# Side-chain swaps in a nanobody against elongation factor 1-beta

The target is elongation factor 1-beta from Thermoplasmata, a protein of the translation machinery. The site combines a stretch of strand surface with neighboring loops.

Target sequence: MNALNAGLWGRDKMGEVSMTIRIMPDDAGMDMEKLKESVVKVLPDYAKLVGTEEKPIAFGLKALLVKIIMPDQSPDELIDKISTVEHVENAEIQDLSLI

Starting nanobody: EVQLVESGGGLVQAGGSLRLSCAASGFTVGNYPMGWYRQAPGKQRVVVASIFKSGTTYYPDSVKGRFTISRDNAKNTVYLQMNSLKPEDTAVYYCAKLDDVPTLEIHWGQGTQVTVSS

Computed backbone of the complex, before any changes:
Amino acid sequence: MNALNAGLWGRDKMGEVSMTIRIMPDDAGMDMEKLKESVVKVLPDYAKLVGTEEKPIAFGLKALLVKIIMPDQSPDELIDKISTVEHVENAEIQDLSLI
Amino acid sequence: EVQLVESGGGLVQAGGSLRLSCAASGFTVGNYPMGWYRQAPGKQRVVVASIFKSGTTYYPDSVKGRFTISRDNAKNTVYLQMNSLKPEDTAVYYCAKLDDVPTLEIHWGQGTQVTVSS
Repeated sequence: MNALNAGLWGRDKMGEVSMTIRIMPDDAGMDMEKLKESVVKVLPDYAKLVGTEEKPIAFGLKALLVKIIMPDQSPDELIDKISTVEHVENAEIQDLSLI
Repeated sequence: EVQLVESGGGLVQAGGSLRLSCAASGFTVGNYPMGWYRQAPGKQRVVVASIFKSGTTYYPDSVKGRFTISRDNAKNTVYLQMNSLKPEDTAVYYCAKLDDVPTLEIHWGQGTQVTVSS
């Protein structure tokens, strides 16, 4: 089944949200590309990755920002999964918008 | 209740060395990221050295190889050894503590002036 067929049939949905999650590593020496790979790997099927970026915070630490689209439901399972990733100190929703 | 008291600043000729000290109270320095920032006149405060809970350190390129951060957990003190000082290093130097997630607030000392003359 190709993506074009899915797109034509999938317009009726229960509402979606766009959110940006800020992920803080536990150490400044962390390879941010490897952190990104580890986080993306645990995203549940319902959370569609839109993009990522790095943001300087303080002390030479950088945060990983992950933007996703998911159904309008509790984000708790998503945040819990991200929080289990090695070297993730904290995962926090920075913004959330209905789309 | 978090207090950071810097000392050791002063006037030094280019090429010289200074050692800054930061006596901390109200928390244990080994349990938090600690760092030194500096602020030159008209500039933003920028990090020049950090030491993390693990002991890992960070330095921006402008000072790497010249500045060394260390800590003494028994004395609850953080140090900055500054070697090969340049006039461009002239600034107020601040000791800083980073709070745990999610707040990530920075606690600052009062600052100590370092002036490097040519």

All structures and binding outcomes here are computed predictions, and none is measured. Numbering runs sequentially along each chain rather than by an antibody scheme.

At the start, binder Y37, V47, S50, F52, A96, L98 and I106 surround target F59. CDR2 also reaches target D27, A28 and E89, while CDR3 covers target M24. Each design is compared with the parent sequence, the best one so far. Residues belong to the binder unless labelled as the target's.

## Design 1

After S54R+T56S+Y58H+V101P, the binder is predicted to hold the target more tightly than the parent sequence does. R54 trades serine's hydrogen bond to target D27 for a salt bridge with target D26, while S56 still bonds to target D27. Position 58 shifts from target G60 to A28. P101 keeps valine's contacts, and its neighbor P102 now meets target E92. Charge pairing and a stiffer CDR3 may both help, and all four swaps carry forward.

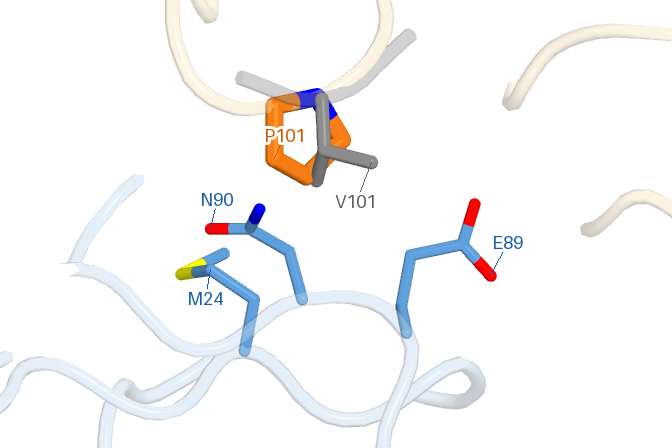
V101P beside target M24, E89 and N90, with the old side chain gray, the new one orange and target residues blue. Dashes in these pictures mark polar contacts in a single prediction; the text goes by what most predictions agree on, which may be fewer bonds.

## Design 2

For P33Y+F52H+P102R, the predicted binding verdict is strongly unfavorable. F52 lies against target A28, F59 and L61, whereas the more polar H52 turns to target D26. Y33 picks up target F59 and L61, apparently without compensating, and R102 loses proline's contact with target E92.

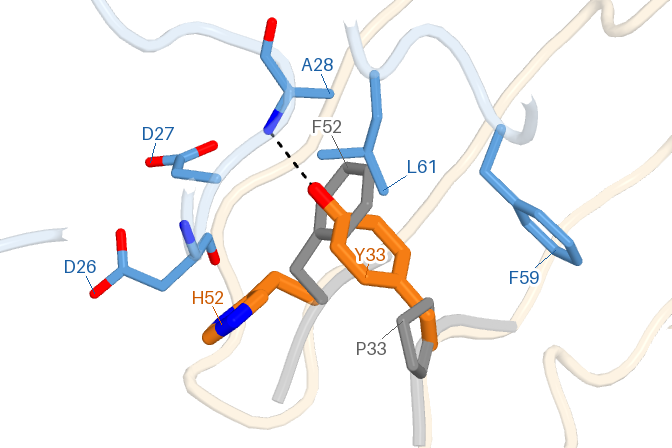
F52H and P33Y with target D26, A28, F59 and L61.

## Design 3

Should the binder carry H58Y, its affinity is expected to hold steady. The ring rests on target G60 instead of A28, seemingly an even exchange. The parent sequence keeps H58.

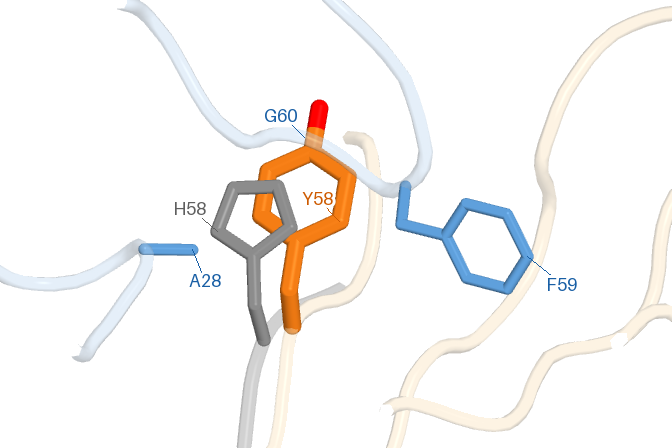
H58Y near target A28, F59 and G60.

## Design 4

The P33F+S50I+F52L+P101L variant's modelled affinity is far lower than that of the parent sequence. No reliable complex emerges, so its contacts are unknown. Isoleucine lacks the hydroxyl with which S50 can bond to the backbone of target F59, one possible cause among several.

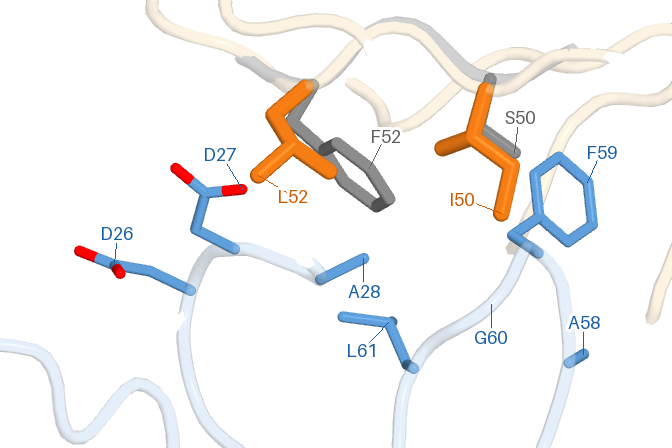
F52L and S50I overlaid on the parent pose, near target A28, F59 and L61.

## Design 5

After R54L+K97V+P102K+L104W, the binder is predicted to grip far more loosely. L54 gives up the salt bridge to target D26, and K102 loses contact with target E92. Position 97 stays at the margin. W104 spreads from target M24 onto target R22, I23, I57 and A63, but the broader contact does not rescue the design.

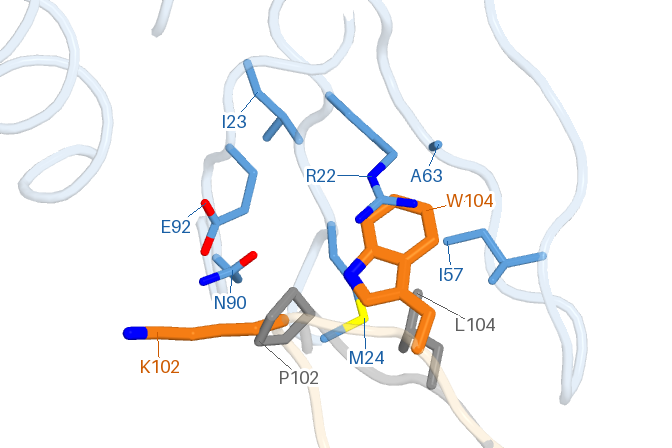
L104W and P102K with target R22, M24, I57 and E92.

## Design 6

For P102Y, the computed binding verdict is unfavorable. The backbone hydrogen bond to target R22 survives, but the side chain moves from target E92 to N90, which P101 no longer touches. New contacts elsewhere, including a hydrogen bond from R54 to target H87, are not enough. A bulky ring probably fits this spot poorly.

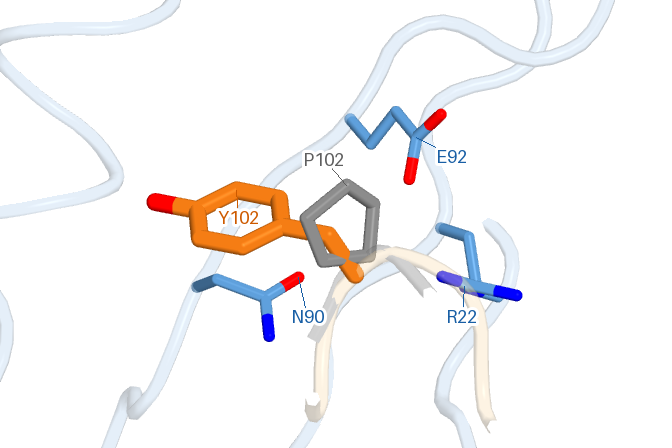
P102Y beside target R22, N90 and E92.

## Design 7

Should the binder carry P33I+K53R+P102T+I106M, its predicted affinity stays about level. I33 settles against target F59, R53 preserves the salt bridge to target E89, and T102 adds a hydrogen bond to target N90. Losses may offset these gains: M106 leaves target A58, F52 leaves target F59, and L104 leaves target M24. The parent sequence is unchanged.

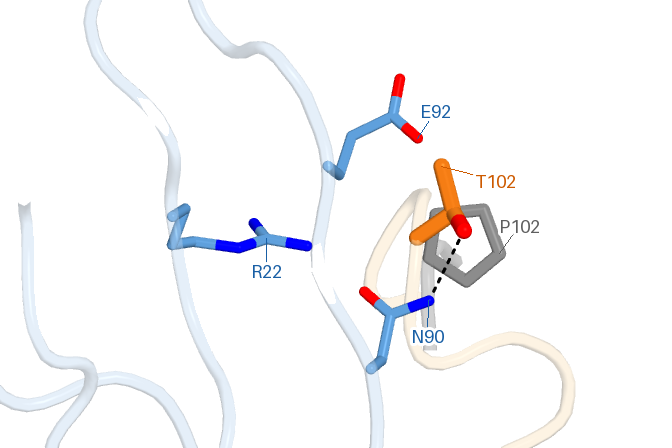
P102T with target R22, N90 and E92.

## Design 8

The P102D variant's modelled affinity is higher than that of the parent sequence. Aspartate keeps the backbone bond to target R22 and the contact with target E92, and adds a hydrogen bond to target N90. L98 also replaces L104 against target M24. The new bond plausibly helps outweigh the nearby negative charge of target E92. This swap carries forward.

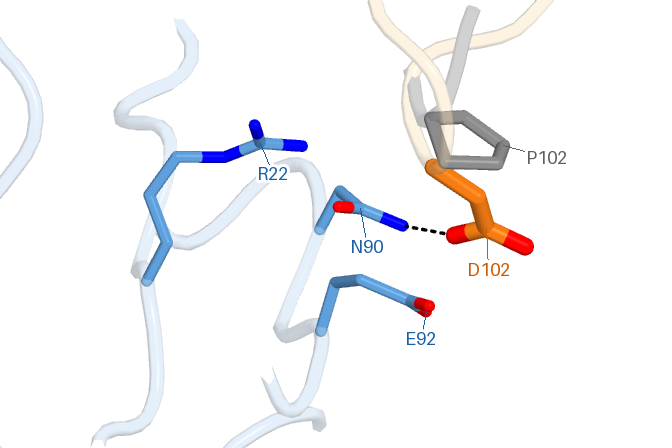
P102D beside target R22, N90 and E92.

## Design 9

After K53H+R54L+L98M+P101I, the predicted hold on the target is much looser. H53 and L54 make no stable contact, removing the salt bridges to target E89 and D26. M98 slides off target M24 toward target A58 and L61, and I101 lacks proline's backbone bond to target R22. Lost charge pairing is a likely contributor.

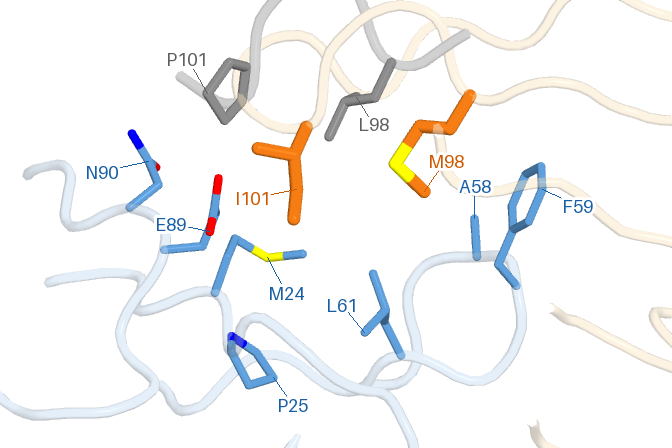
P101I and L98M with target M24, F59, E89 and N90.

## Design 10

For G35Y+H58L+D102Q, the predicted verdict on binding is very unfavorable. The binder cannot be placed with confidence. In the parent sequence G35 just grazes target F59, so tyrosine might occupy space that ring needs. The contacts of H58 with target A28 and G60, and of D102 with target N90, are also at risk.

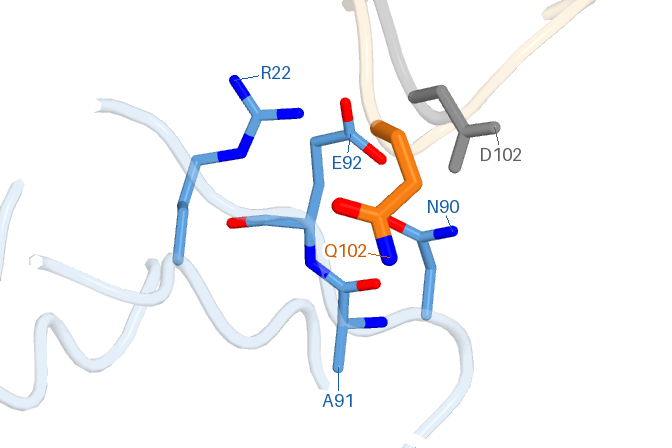
D102Q overlaid on the parent pose, near target R22, N90 and E92.

## Design 11

Should the binder carry P33I+K53R+H58Y, its affinity is expected to rise. Where proline only brushes target F59, I33 presses against target F59 and E89, while F52 withdraws from that ring. R53 retains the salt bridge to target E89, and Y58 covers target A28 and G60 as histidine does.

All three swaps carry forward. They also appear in the neutral designs 3 and 7, so their benefit seems to depend on the surrounding sequence.

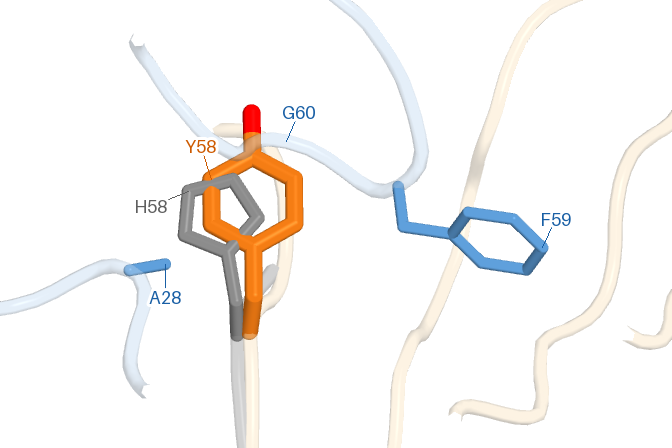
H58Y with target A28, F59 and G60.

## Design 12

The G30R+R53K+D102E+L104G variant's computed affinity is far below that of the parent sequence. G104 forfeits leucine's packing against target R22 and I57. E102 gains a salt bridge to target R22 but loses the bond to target N90. K53 still pairs with target E89 and R30 makes no lasting contact, which points toward the CDR3 swaps as the cause.

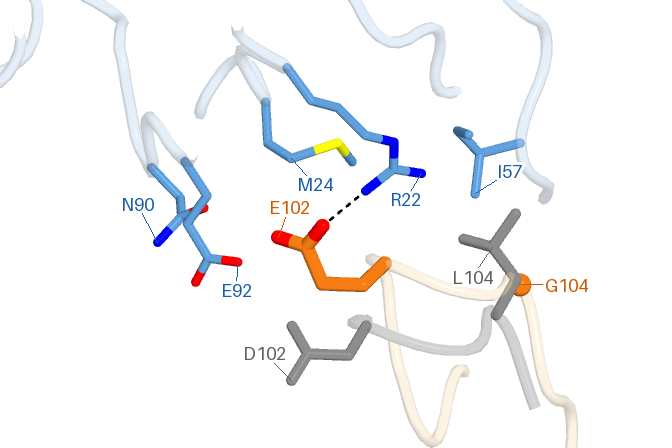
D102E and L104G near target R22, I57 and N90, with the old binder overlaid on the new pose.

## Design 13

After G35V+F52V+I106F, the binder is predicted to hold on far more weakly, and no dependable binding arrangement is found. V35 and F106 may crowd target F59, while V52 is probably too short to replace phenylalanine against target D27, A28 and L61.

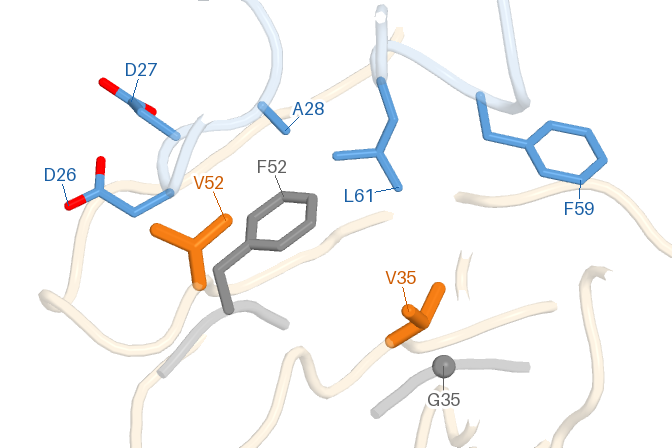
F52V and G35V with target D27, A28, F59 and L61.

## Design 14

For G35E+S50N+F52Y+R53K, the modelled binding verdict is sharply unfavorable. The complex is too uncertain to supply contacts. E35 would put a charge beside the nonpolar ring of target F59, and N50 could disturb the hydrogen bond to that residue's backbone.

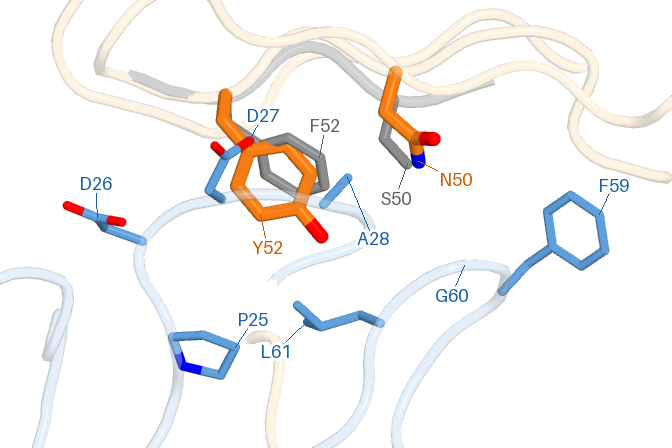
F52Y and S50N near target D27, A28, F59 and L61.

## Design 15

Should the binder carry R53K+Y58W+D102Y+I106L, its affinity is expected to fall. K53 keeps the bridge to target E89, L106 stays on target F59, and W58 also reaches that ring. However, I33 leaves target E89, and Y102 touches target N90 without hydrogen bonding to it. Design 6 makes this tyrosine a reasonable suspect.

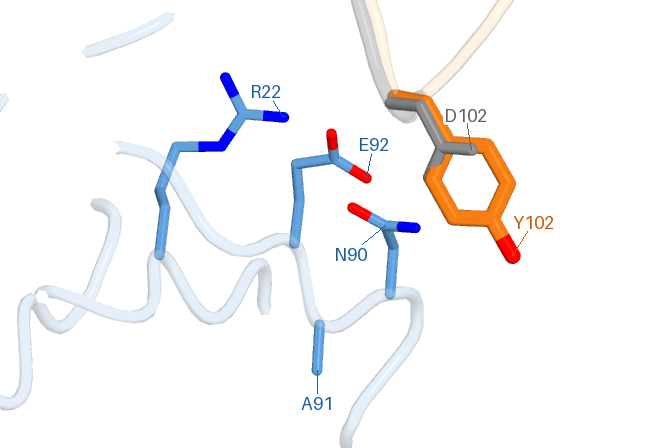
D102Y beside target R22, N90 and E92.

## Design 16

The G35M+S50T+Y58H variant's predicted affinity is much lower, with no trustworthy placement on the target. Histidine at 58 is tolerated in earlier designs, so added bulk at 35 or 50, both next to target F59, is the likelier explanation.

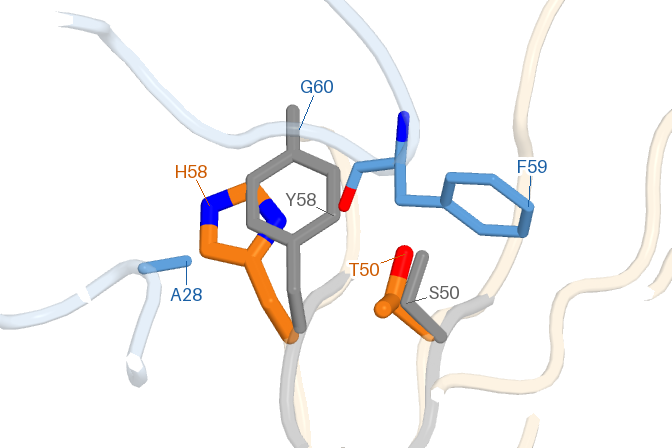
Y58H and S50T overlaid on the parent pose, near target A28, F59 and G60.

## Design 17

After G30R+R53K+S56T, the binder is predicted to hold on about as tightly as the parent sequence, which stays in place. R30 finds no stable partner, K53 pairs with target E89, and T56 keeps the hydrogen bond to target D27 with some added packing. Preserving the charge and the hydroxyl appears sufficient.

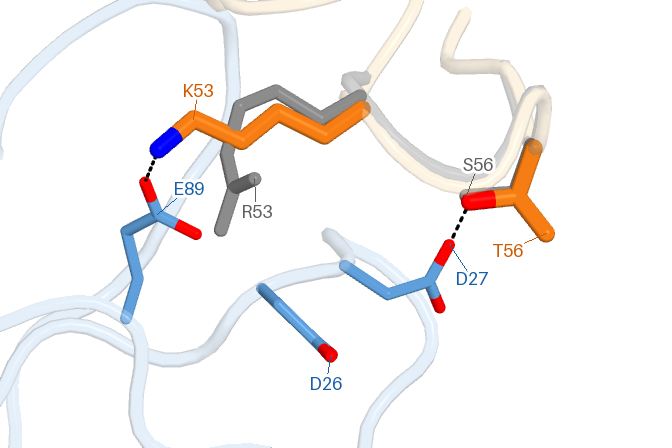
S56T and R53K with target D26, D27 and E89.

## Design 18

The F52L+A96E+T103V+L104D variant's modelled affinity is far lower, and its position on the target is unresolved. Acids replace A96, which lies against target F59, and L104, which rests on target R22 and I57. Burying those charges could be costly, as could losing the F52 ring. T103 only skims target R22 in the parent sequence.

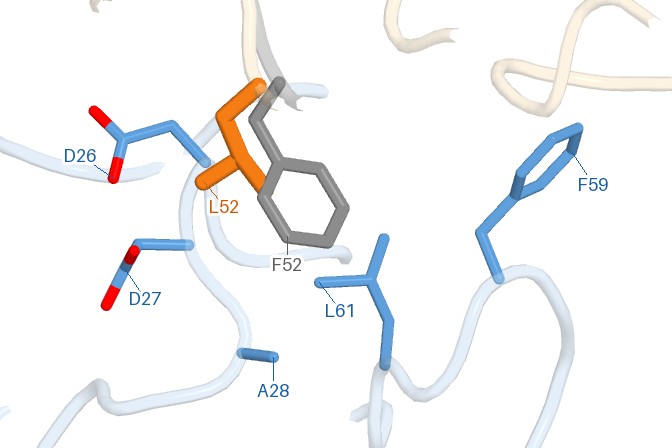
F52L overlaid on the parent pose, near target D27, A28, F59 and L61.

## The final sequence and what the target favors

The best overall is design 11: EVQLVESGGGLVQAGGSLRLSCAASGFTVGNYIMGWYRQAPGKQRVVVASIFRRGSTYYPDSVKGRFTISRDNAKNTVYLQMNSLKPEDTAVYYCAKLDDPDTLEIHWGQGTQVTVSS

It differs from the start by P33I+K53R+S54R+T56S+V101P+P102D, with position 58 back at tyrosine. It is predicted to bind far better than the start, through a confidently modelled interface.

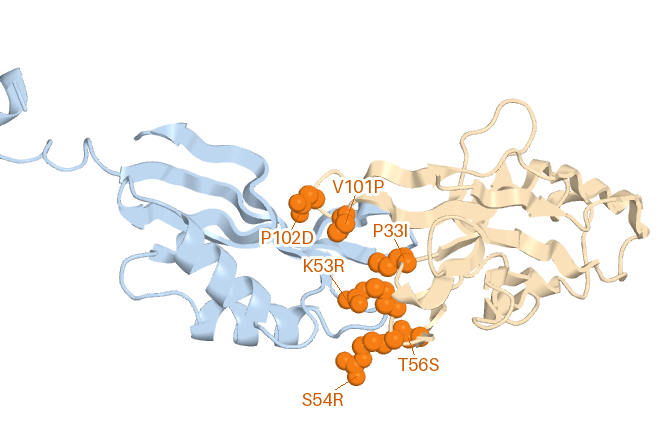
The final complex, with the target pale blue, the binder pale orange and side chains that differ from the start as orange spheres.

The predictions favor a largely nonpolar pocket for target F59, lined by binder I33, Y37, V47, S50, A96, L98 and I106, with Y37 and S50 bonding to its backbone. They favor keeping G35 and S50 small and phenylalanine at 52. Every design that alters one of these three fares far worse, although none does so in isolation.

Toward the target's acidic residues, the predictions favor lysine or arginine at 53 for target E89, arginine at 54 for target D26, and serine or threonine at 56 for target D27. Tyrosine or histidine at 58 suits target A28 and G60.

Along the strands, they favor P101 against target M24, L104 against target R22 and I57, and a short aspartate at 102 bonding to target N90, the only gain traced to a single swap. They disfavor tyrosine at 102 and, on the weaker evidence of combined swaps, leucine at 54, replacement of L104, and acids in the pocket around target F59.